Client: The target is a DUF3168 domain-containing protein from Pseudonocardiaceae, possibly just one domain of it, and the binder is a 117-residue nanobody.

Target sequence: MNDSIDYARQVSQAVLDRLGDLSPPWQVLAVEEHVETAAPPPGLTMPNSLLVTIGGGDGSVQVYFSLDVPVDEATVATAGQIQDHAIEESVGAALPPCPGHRHPLSARLIDGVANWVCPHDATYHREPILPPD

Starting nanobody: QVQLQESGGGLVQPGGSLRLSCAASGSISNLRFMGWYRQAPGKQREPVAISFFAGYEQYAEPVKGRFTISRDNAQNKVYLQMNSLKPEDTAVYYCWLHDPPTRQDSWGQGTQVTVSS

Predicted complex (target, then binder):
Amino acid sequence: MNDSIDYARQVSQAVLDRLGDLSPPWQVLAVEEHVETAAPPPGLTMPNSLLVTIGGGDGSVQVYFSLDVPVDEATVATAGQIQDHAIEESVGAALPPCPGHRHPLSARLIDGVANWVCPHDATYHREPILPPD
Amino acid sequence: QVQLQESGGGLVQPGGSLRLSCAASGSISNLRFMGWYRQAPGKQREPVAISFFAGYEQYAEPVKGRFTISRDNAQNKVYLQMNSLKPEDTAVYYCWLHDPPTRQDSWGQGTQVTVSS
């Protein structure tokens, strides 16, 4: 659990760093266990996840980090959620920008590793979401 | 309050396809679960496909591999692509939205899907 909380925080920070300077700047405010109290739909199971709280000066949003899938798959989903909010808040800016193009990069698995890729051609541009140490 | 409006139902032959749409309006949580339930005549309403968040979906066993749920968060829409339809898929399909912080559920009015020769 502590390793997953640390990982979700690290991923969320890396995503915010790659998105660049939002105005006001966004920060990871909290990463905590999500306890869903609703009964699961019959024949389905409630997701097991962490909540990542991200905020700028005027408010905050929460996104999910999945505990039900491998960490790189969870990373792709969390990156996409953060990206969606950032693009919406910036009135449709291409975040993170695809180099040489006017559209954003997309979060995707490449050989099991979470990457930002050009959505039209992953061989044109790809980079790991979590930078190497 | 959230309002949900389904569209895309109709009559289709076995083996055919339909795409259902649901538009959500109102005060919508970014943590929302969205999905589809169905109710056949004389049966209880049952889940079909749920998108708990982007990239995490679950399907009822009878529809796995044939139905695909997707969402467009920017337009507050959820879709159900229904392929290889069978007569047992005949039902009223309801859009569903759940708000985890408030534990409130919202339902559409339903759209009829009929699979018949």

What does the binding site look like?

Consultant: Every structure and binding verdict here comes from computation, not experiment. On the target, the site spans a long loop from H34 to P47, a strand surface carrying L51, Q62 and Y64, a loop bearing D68, and helical residues Q81 and H85. The nanobody's CDR1 lies against the strands, CDR2 covers target L44 to P47, and CDR3 reaches target T37. Numbering is sequential along each chain, with no antibody scheme.

Client: True or false: N30M with F53D would boost affinity for the target.

Consultant: False; predicted affinity drops sharply. In the starting binder, CDR1's N30 hydrogen-bonds to target H85 and the Q62 backbone, while CDR2's F53 rests on target Y64 and Q81. The edited design cannot be placed reliably. Methionine cannot replicate those amide bonds, and aspartate puts a charge where a ring was, so either could be responsible.

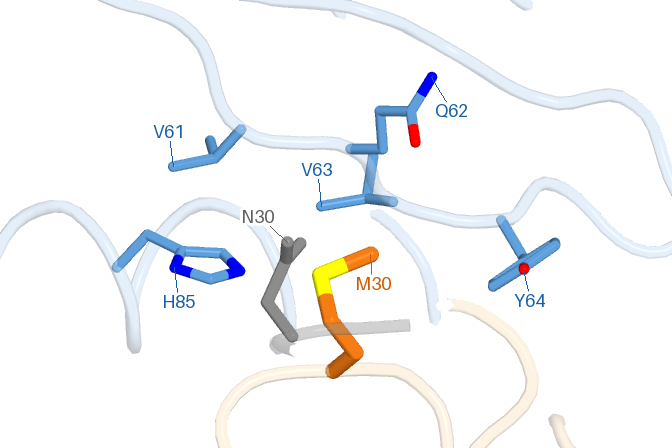
N30M beside target Q62, Y64 and H85, with the old side chain gray, the new one orange and target residues blue. Dashes in these pictures mark polar contacts in a single prediction; a bond that most other predictions lack is treated as absent in the text.

Client: Is Q58L with R103E an upgrade?

Consultant: Yes, a predicted upgrade. In CDR3, R103 contacts only target T37, whereas E103 hydrogen-bonds to T37 and the backbone of T37 and A38, and lies against E36 and A38. Binder P100 also meets target H34. These gains plausibly outweigh the nearby negative charge of E36 and the loss of CDR2's Q58 contacts with target L44 and T45, though the edits aren't tested separately. Both carry forward in the parent, meaning the best design so far.

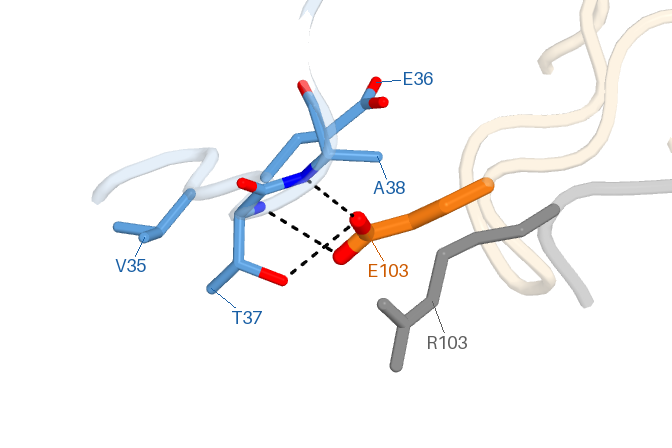
R103E beside target E36, T37 and A38.

Client: True or false: L31Y with L58F makes this a weaker binder.

Consultant: True, it is predicted to be far weaker. The parent's L31, in CDR1, nestles among target L51, Q62 and Y64, and its backbone hydrogen-bonds to Y64. Binder L58 has no lasting contact. No dependable complex emerges after the edits. Tyrosine may be too bulky for the leucine's niche, but F58 could contribute too.

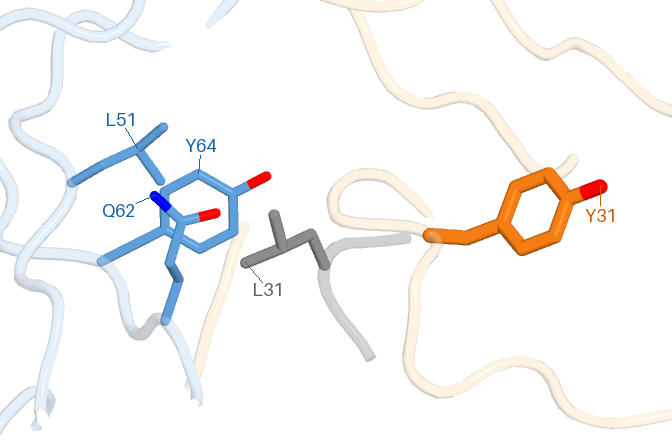
L31Y overlaid on the parent's pose, with target L51, Q62 and Y64.

Client: Does I50L weaken or strengthen the grip?

Consultant: It weakens the modelled grip. CDR2's I50 only grazes target L44. Leucine makes fuller contact there, but binder P100 loses target H34. A snugger local fit apparently need not improve the whole interface.

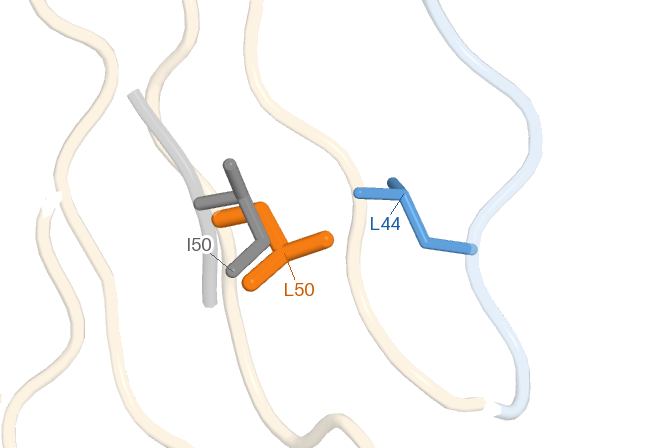
I50L next to target L44.

Client: Up, down, or flat: binding after A54S?

Consultant: Far down, in the prediction. A54, in CDR2, just brushes target A77 on the helix, and the serine version finds no convincing placement. A hydroxyl might be costly to bury there, but so faint a contact doesn't explain so large a loss.

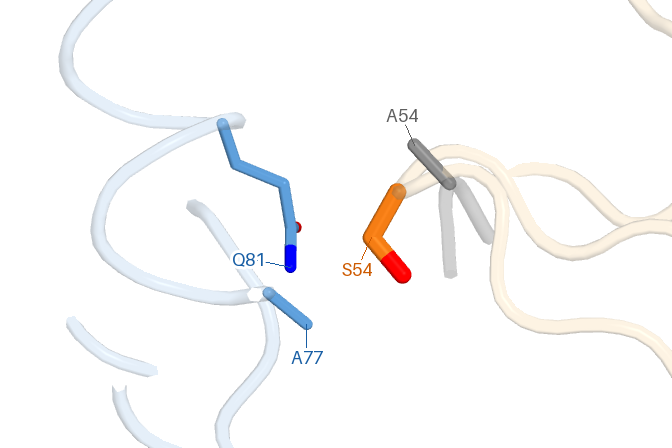
A54S overlaid on the parent's pose, near target A77 and Q81.

Client: Does W96I improve binding, or is it a liability?

Consultant: It's a predicted liability. CDR3's W96 lies against target P41 and L44, while the smaller isoleucine holds no stable contact. The binder shifts: its R32 gains a salt bridge to target E36 and contacts with M46 and Y64, but its L31 loses target L51, Q62 and the hydrogen bond to Y64. The broad ring seems to help seat the whole nanobody.

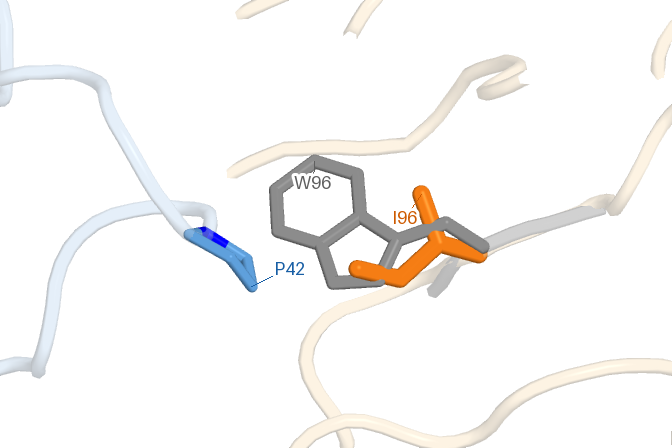
W96I near target P42, with the parent overlaid on the new pose.

Client: True or false: F53W would raise affinity.

Consultant: True, computed affinity goes up. In the parent, F53 touches target Y64 and S66. Tryptophan keeps both and extends to target P47, S49 and Q81, so its larger ring probably fills more of the space between loop, strands and helix. This design becomes the parent.

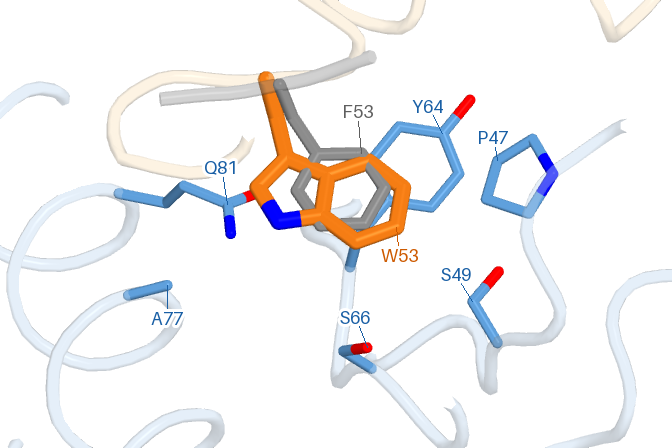
F53W among target P47, S49, Y64, S66 and Q81.

Client: True or false: L31F weakens binding.

Consultant: True, predicted binding is much weaker. Phenylalanine leaves the leucine's place among target L51, Q62 and Y64 and lies against Q81, D84 and H85 instead. Binder I50 gains target L44, but binder F33, W96 and H98 lose packing against target P47, M46 and E36, respectively. The ring apparently doesn't fit the niche, and the disturbance spreads.

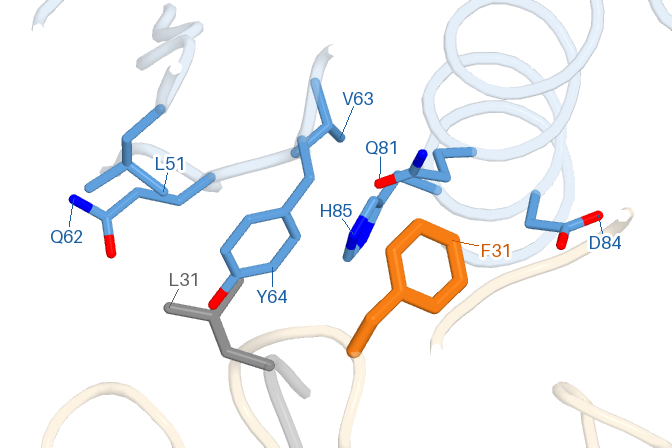
L31F with target L51, Q62, Y64, Q81, D84 and H85.

Client: Is L31V with E103A an upgrade?

Consultant: No, a large predicted downgrade. Valine keeps target Q62 and Y64, including the backbone bond, but falls short of L51. Alanine gives up the hydrogen bonds to target T37 and A38, and binder W53 loses target S49. Both edits shorten a well-connected side chain, and their costs can't be separated.

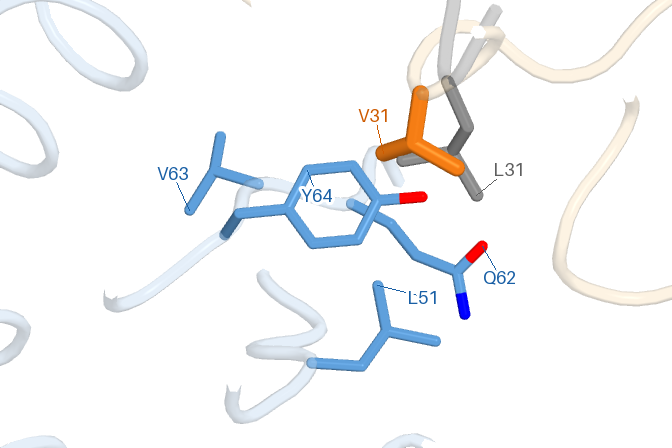
L31V beside target L51, Q62 and Y64.

Client: Does E103K loosen or tighten the hold on the target?

Consultant: It is expected to loosen it. Lysine keeps a hydrogen bond to target T37 and touches A38, but the backbone bonds disappear. Binder N30 and P100 lose packing against target H85 and H34, although binder Y56 gains V69. A positive charge looks attractive beside target E36, yet accepting hydrogen bonds from the backbone, which lysine's side chain cannot do, seems to matter more.

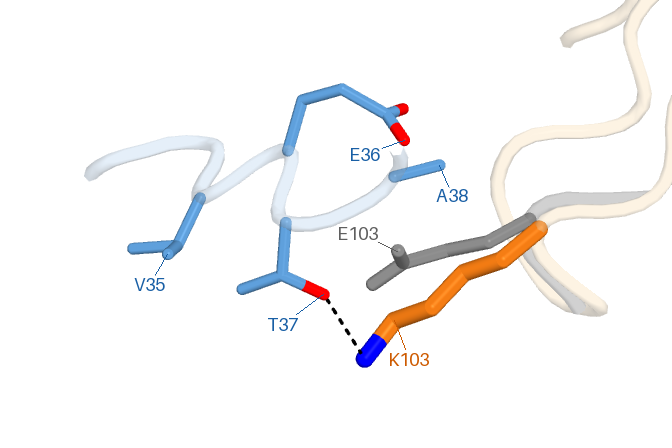
E103K alongside target E36, T37 and A38.

Client: Up, down, or flat after Y56M?

Consultant: Modelled binding goes steeply down. CDR2's Y56 leans on target P47 and D68 and hydrogen-bonds to D68. With methionine, the binder's position becomes uncertain. A flexible chain with neither ring nor hydroxyl probably cannot serve both the proline and the acid.

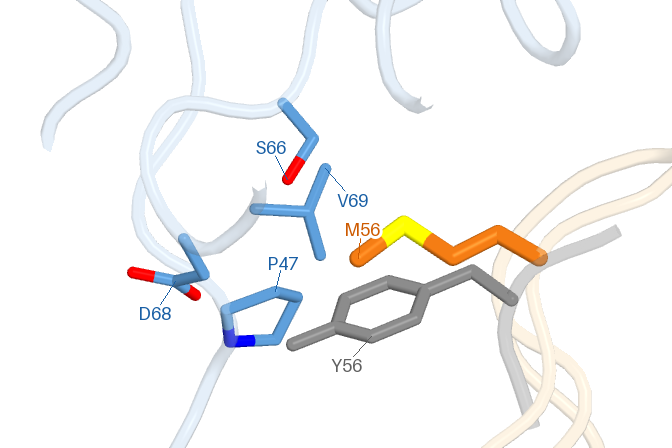
Y56M near target P47, S66, D68 and V69.

Client: Does L58V help binding or hurt it?

Consultant: Neither; it is predicted to be neutral. Neither leucine nor valine keeps a consistent contact with the target, so trading one modest hydrophobic side chain for another plausibly matters little. The parent keeps L58.

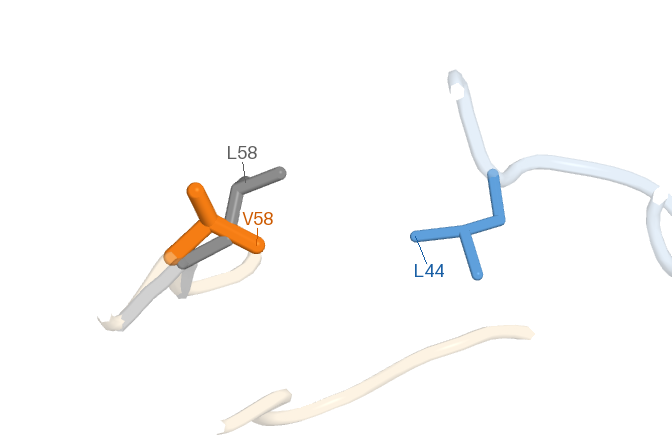
L58V near target L44.

Client: True or false: H98N with D105S would boost affinity.

Consultant: False; expected affinity falls a long way. In CDR3, H98 hydrogen-bonds to target E36 and presses against E36 and M46, while asparagine merely skims M46. Serine loses D105's faint touch on target P41, and binder E103 stops packing against target E36 and A38. The histidine has more contacts to lose, but the paired edit leaves the blame unsettled.

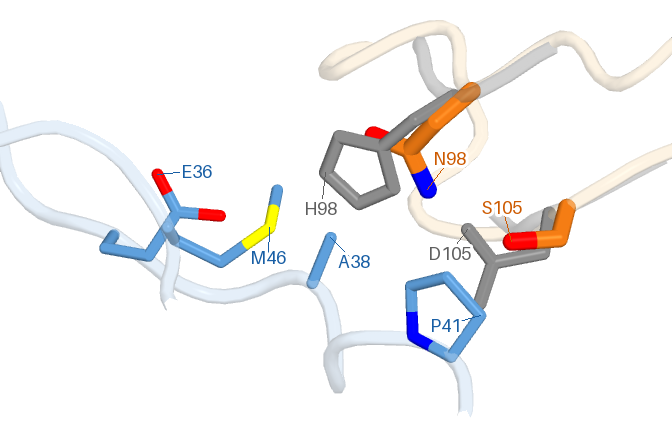
H98N and D105S with target E36, A38, P41 and M46.

Client: Is F52W an upgrade?

Consultant: No, more of a sidegrade in the model. CDR2's F52 covers target L44 and P47, and tryptophan adds M46. Binder I50 and Y56 pick up target L44 and V69, while binder P100 loses H34. The gains and the loss may cancel, and F52 stays.

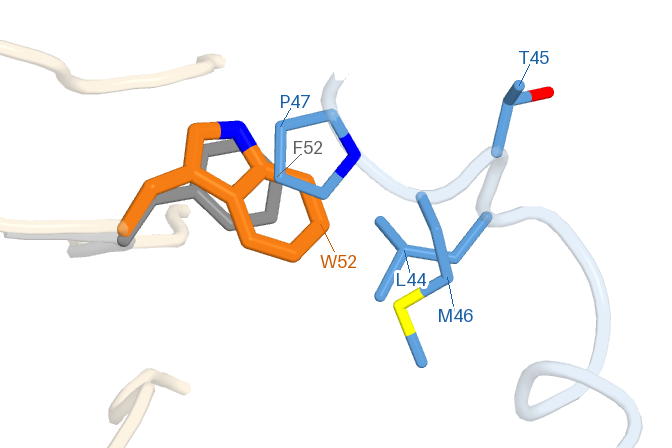
F52W against target L44, M46 and P47.

Client: True or false: L58E makes the nanobody a weaker binder.

Consultant: True, far weaker by prediction. L58 has no persistent contact to lose, yet the glutamate design yields no trustworthy arrangement, so contacts don't explain it. Since glutamine, leucine and valine are all accommodated here, a negative charge near the target's hydrophobic L44 is one possible cause.

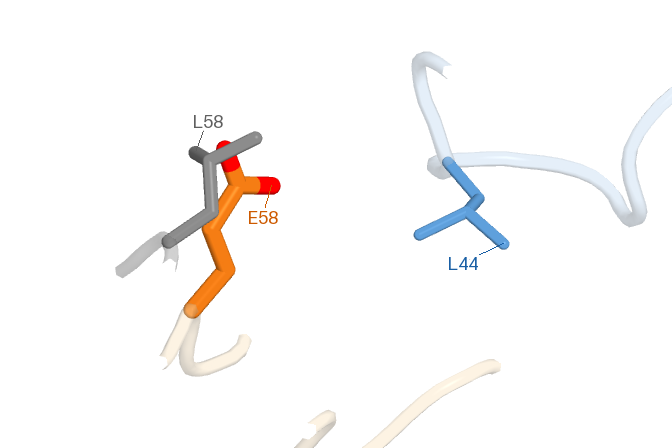
L58E shown with target L44.

Client: Does L31V with W96V weaken or strengthen the grip?

Consultant: It greatly weakens the computed grip. V31 only grazes target Y64, and V96 only grazes P41, where tryptophan spans P41, L44 and M46. The binder moves: its N30 trades target H85 for a bond to Y64, its F33 loses target P47, and its R32 reaches target M46 and forms a salt bridge with E36. As with W96I, that bridge apparently cannot replace the lost packing.

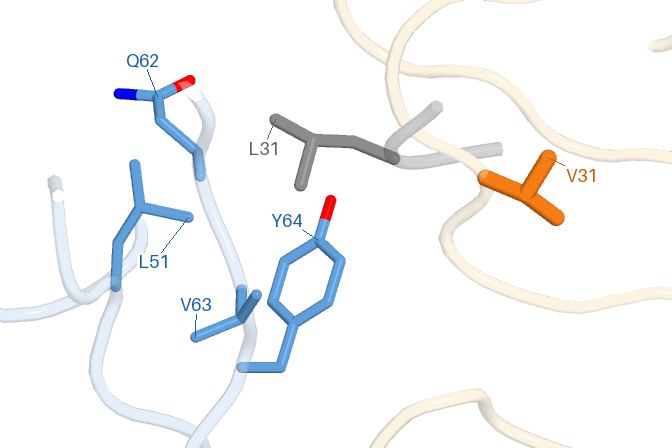
L31V shown with target L51, Q62 and Y64.

Client: Up, down, or flat: binding after F52I with E103G?

Consultant: Down heavily, as modelled, with no reliable binding position. Isoleucine removes the ring lying over target L44 and P47, and glycine removes the side chain bonding to target T37 and A38, perhaps also loosening CDR3. Either or both could account for it.

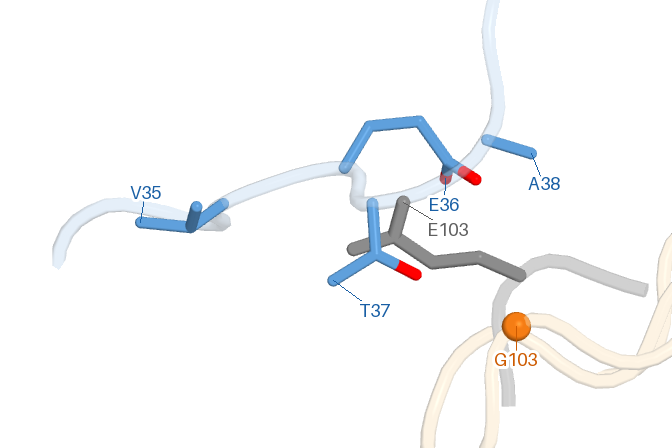
E103G near target E36, T37 and A38.

Client: Which design comes out best overall?

Consultant: The one carrying F53W, Q58L and R103E. It is predicted to bind far better than the start, with moderate confidence in its modelled interface.

Final sequence: QVQLQESGGGLVQPGGSLRLSCAASGSISNLRFMGWYRQAPGKQREPVAISFWAGYELYAEPVKGRFTISRDNAQNKVYLQMNSLKPEDTAVYYCWLHDPPTEQDSWGQGTQVTVSS

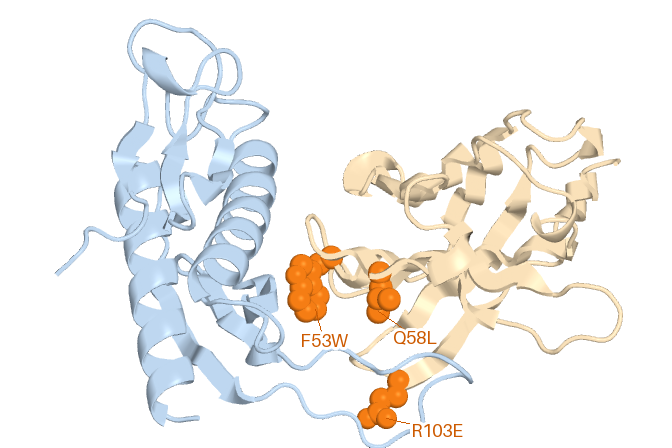
The whole final complex, with the target pale blue, the binder pale orange and the side chains changed from the start as orange spheres.

Client: What does this target want from a binder?

Consultant: The predictions favor a hydrophobic, largely aromatic core. That means leucine at binder position 31 against target L51, Q62 and Y64, tryptophan at 53 reaching from target P47 to Q81, and tryptophan at 96 across target P41, L44 and M46. Binder F33 and either phenylalanine or tryptophan at 52 cover the loop around target P47.

Around that core, they favor hydrogen bonds from binder Y56 to target D68 and from binder E103 to the target backbone at T37 and A38. Binder N30 and H98 also look worth keeping, though they are only edited alongside other positions.

They disfavor aromatic rings at binder position 31, smaller side chains at 96, methionine at 56 and lysine at 103. Even lightly engaged positions need care: the predictions prefer isoleucine to leucine at 50, alanine to serine at 54, and leucine or valine to glutamate at 58.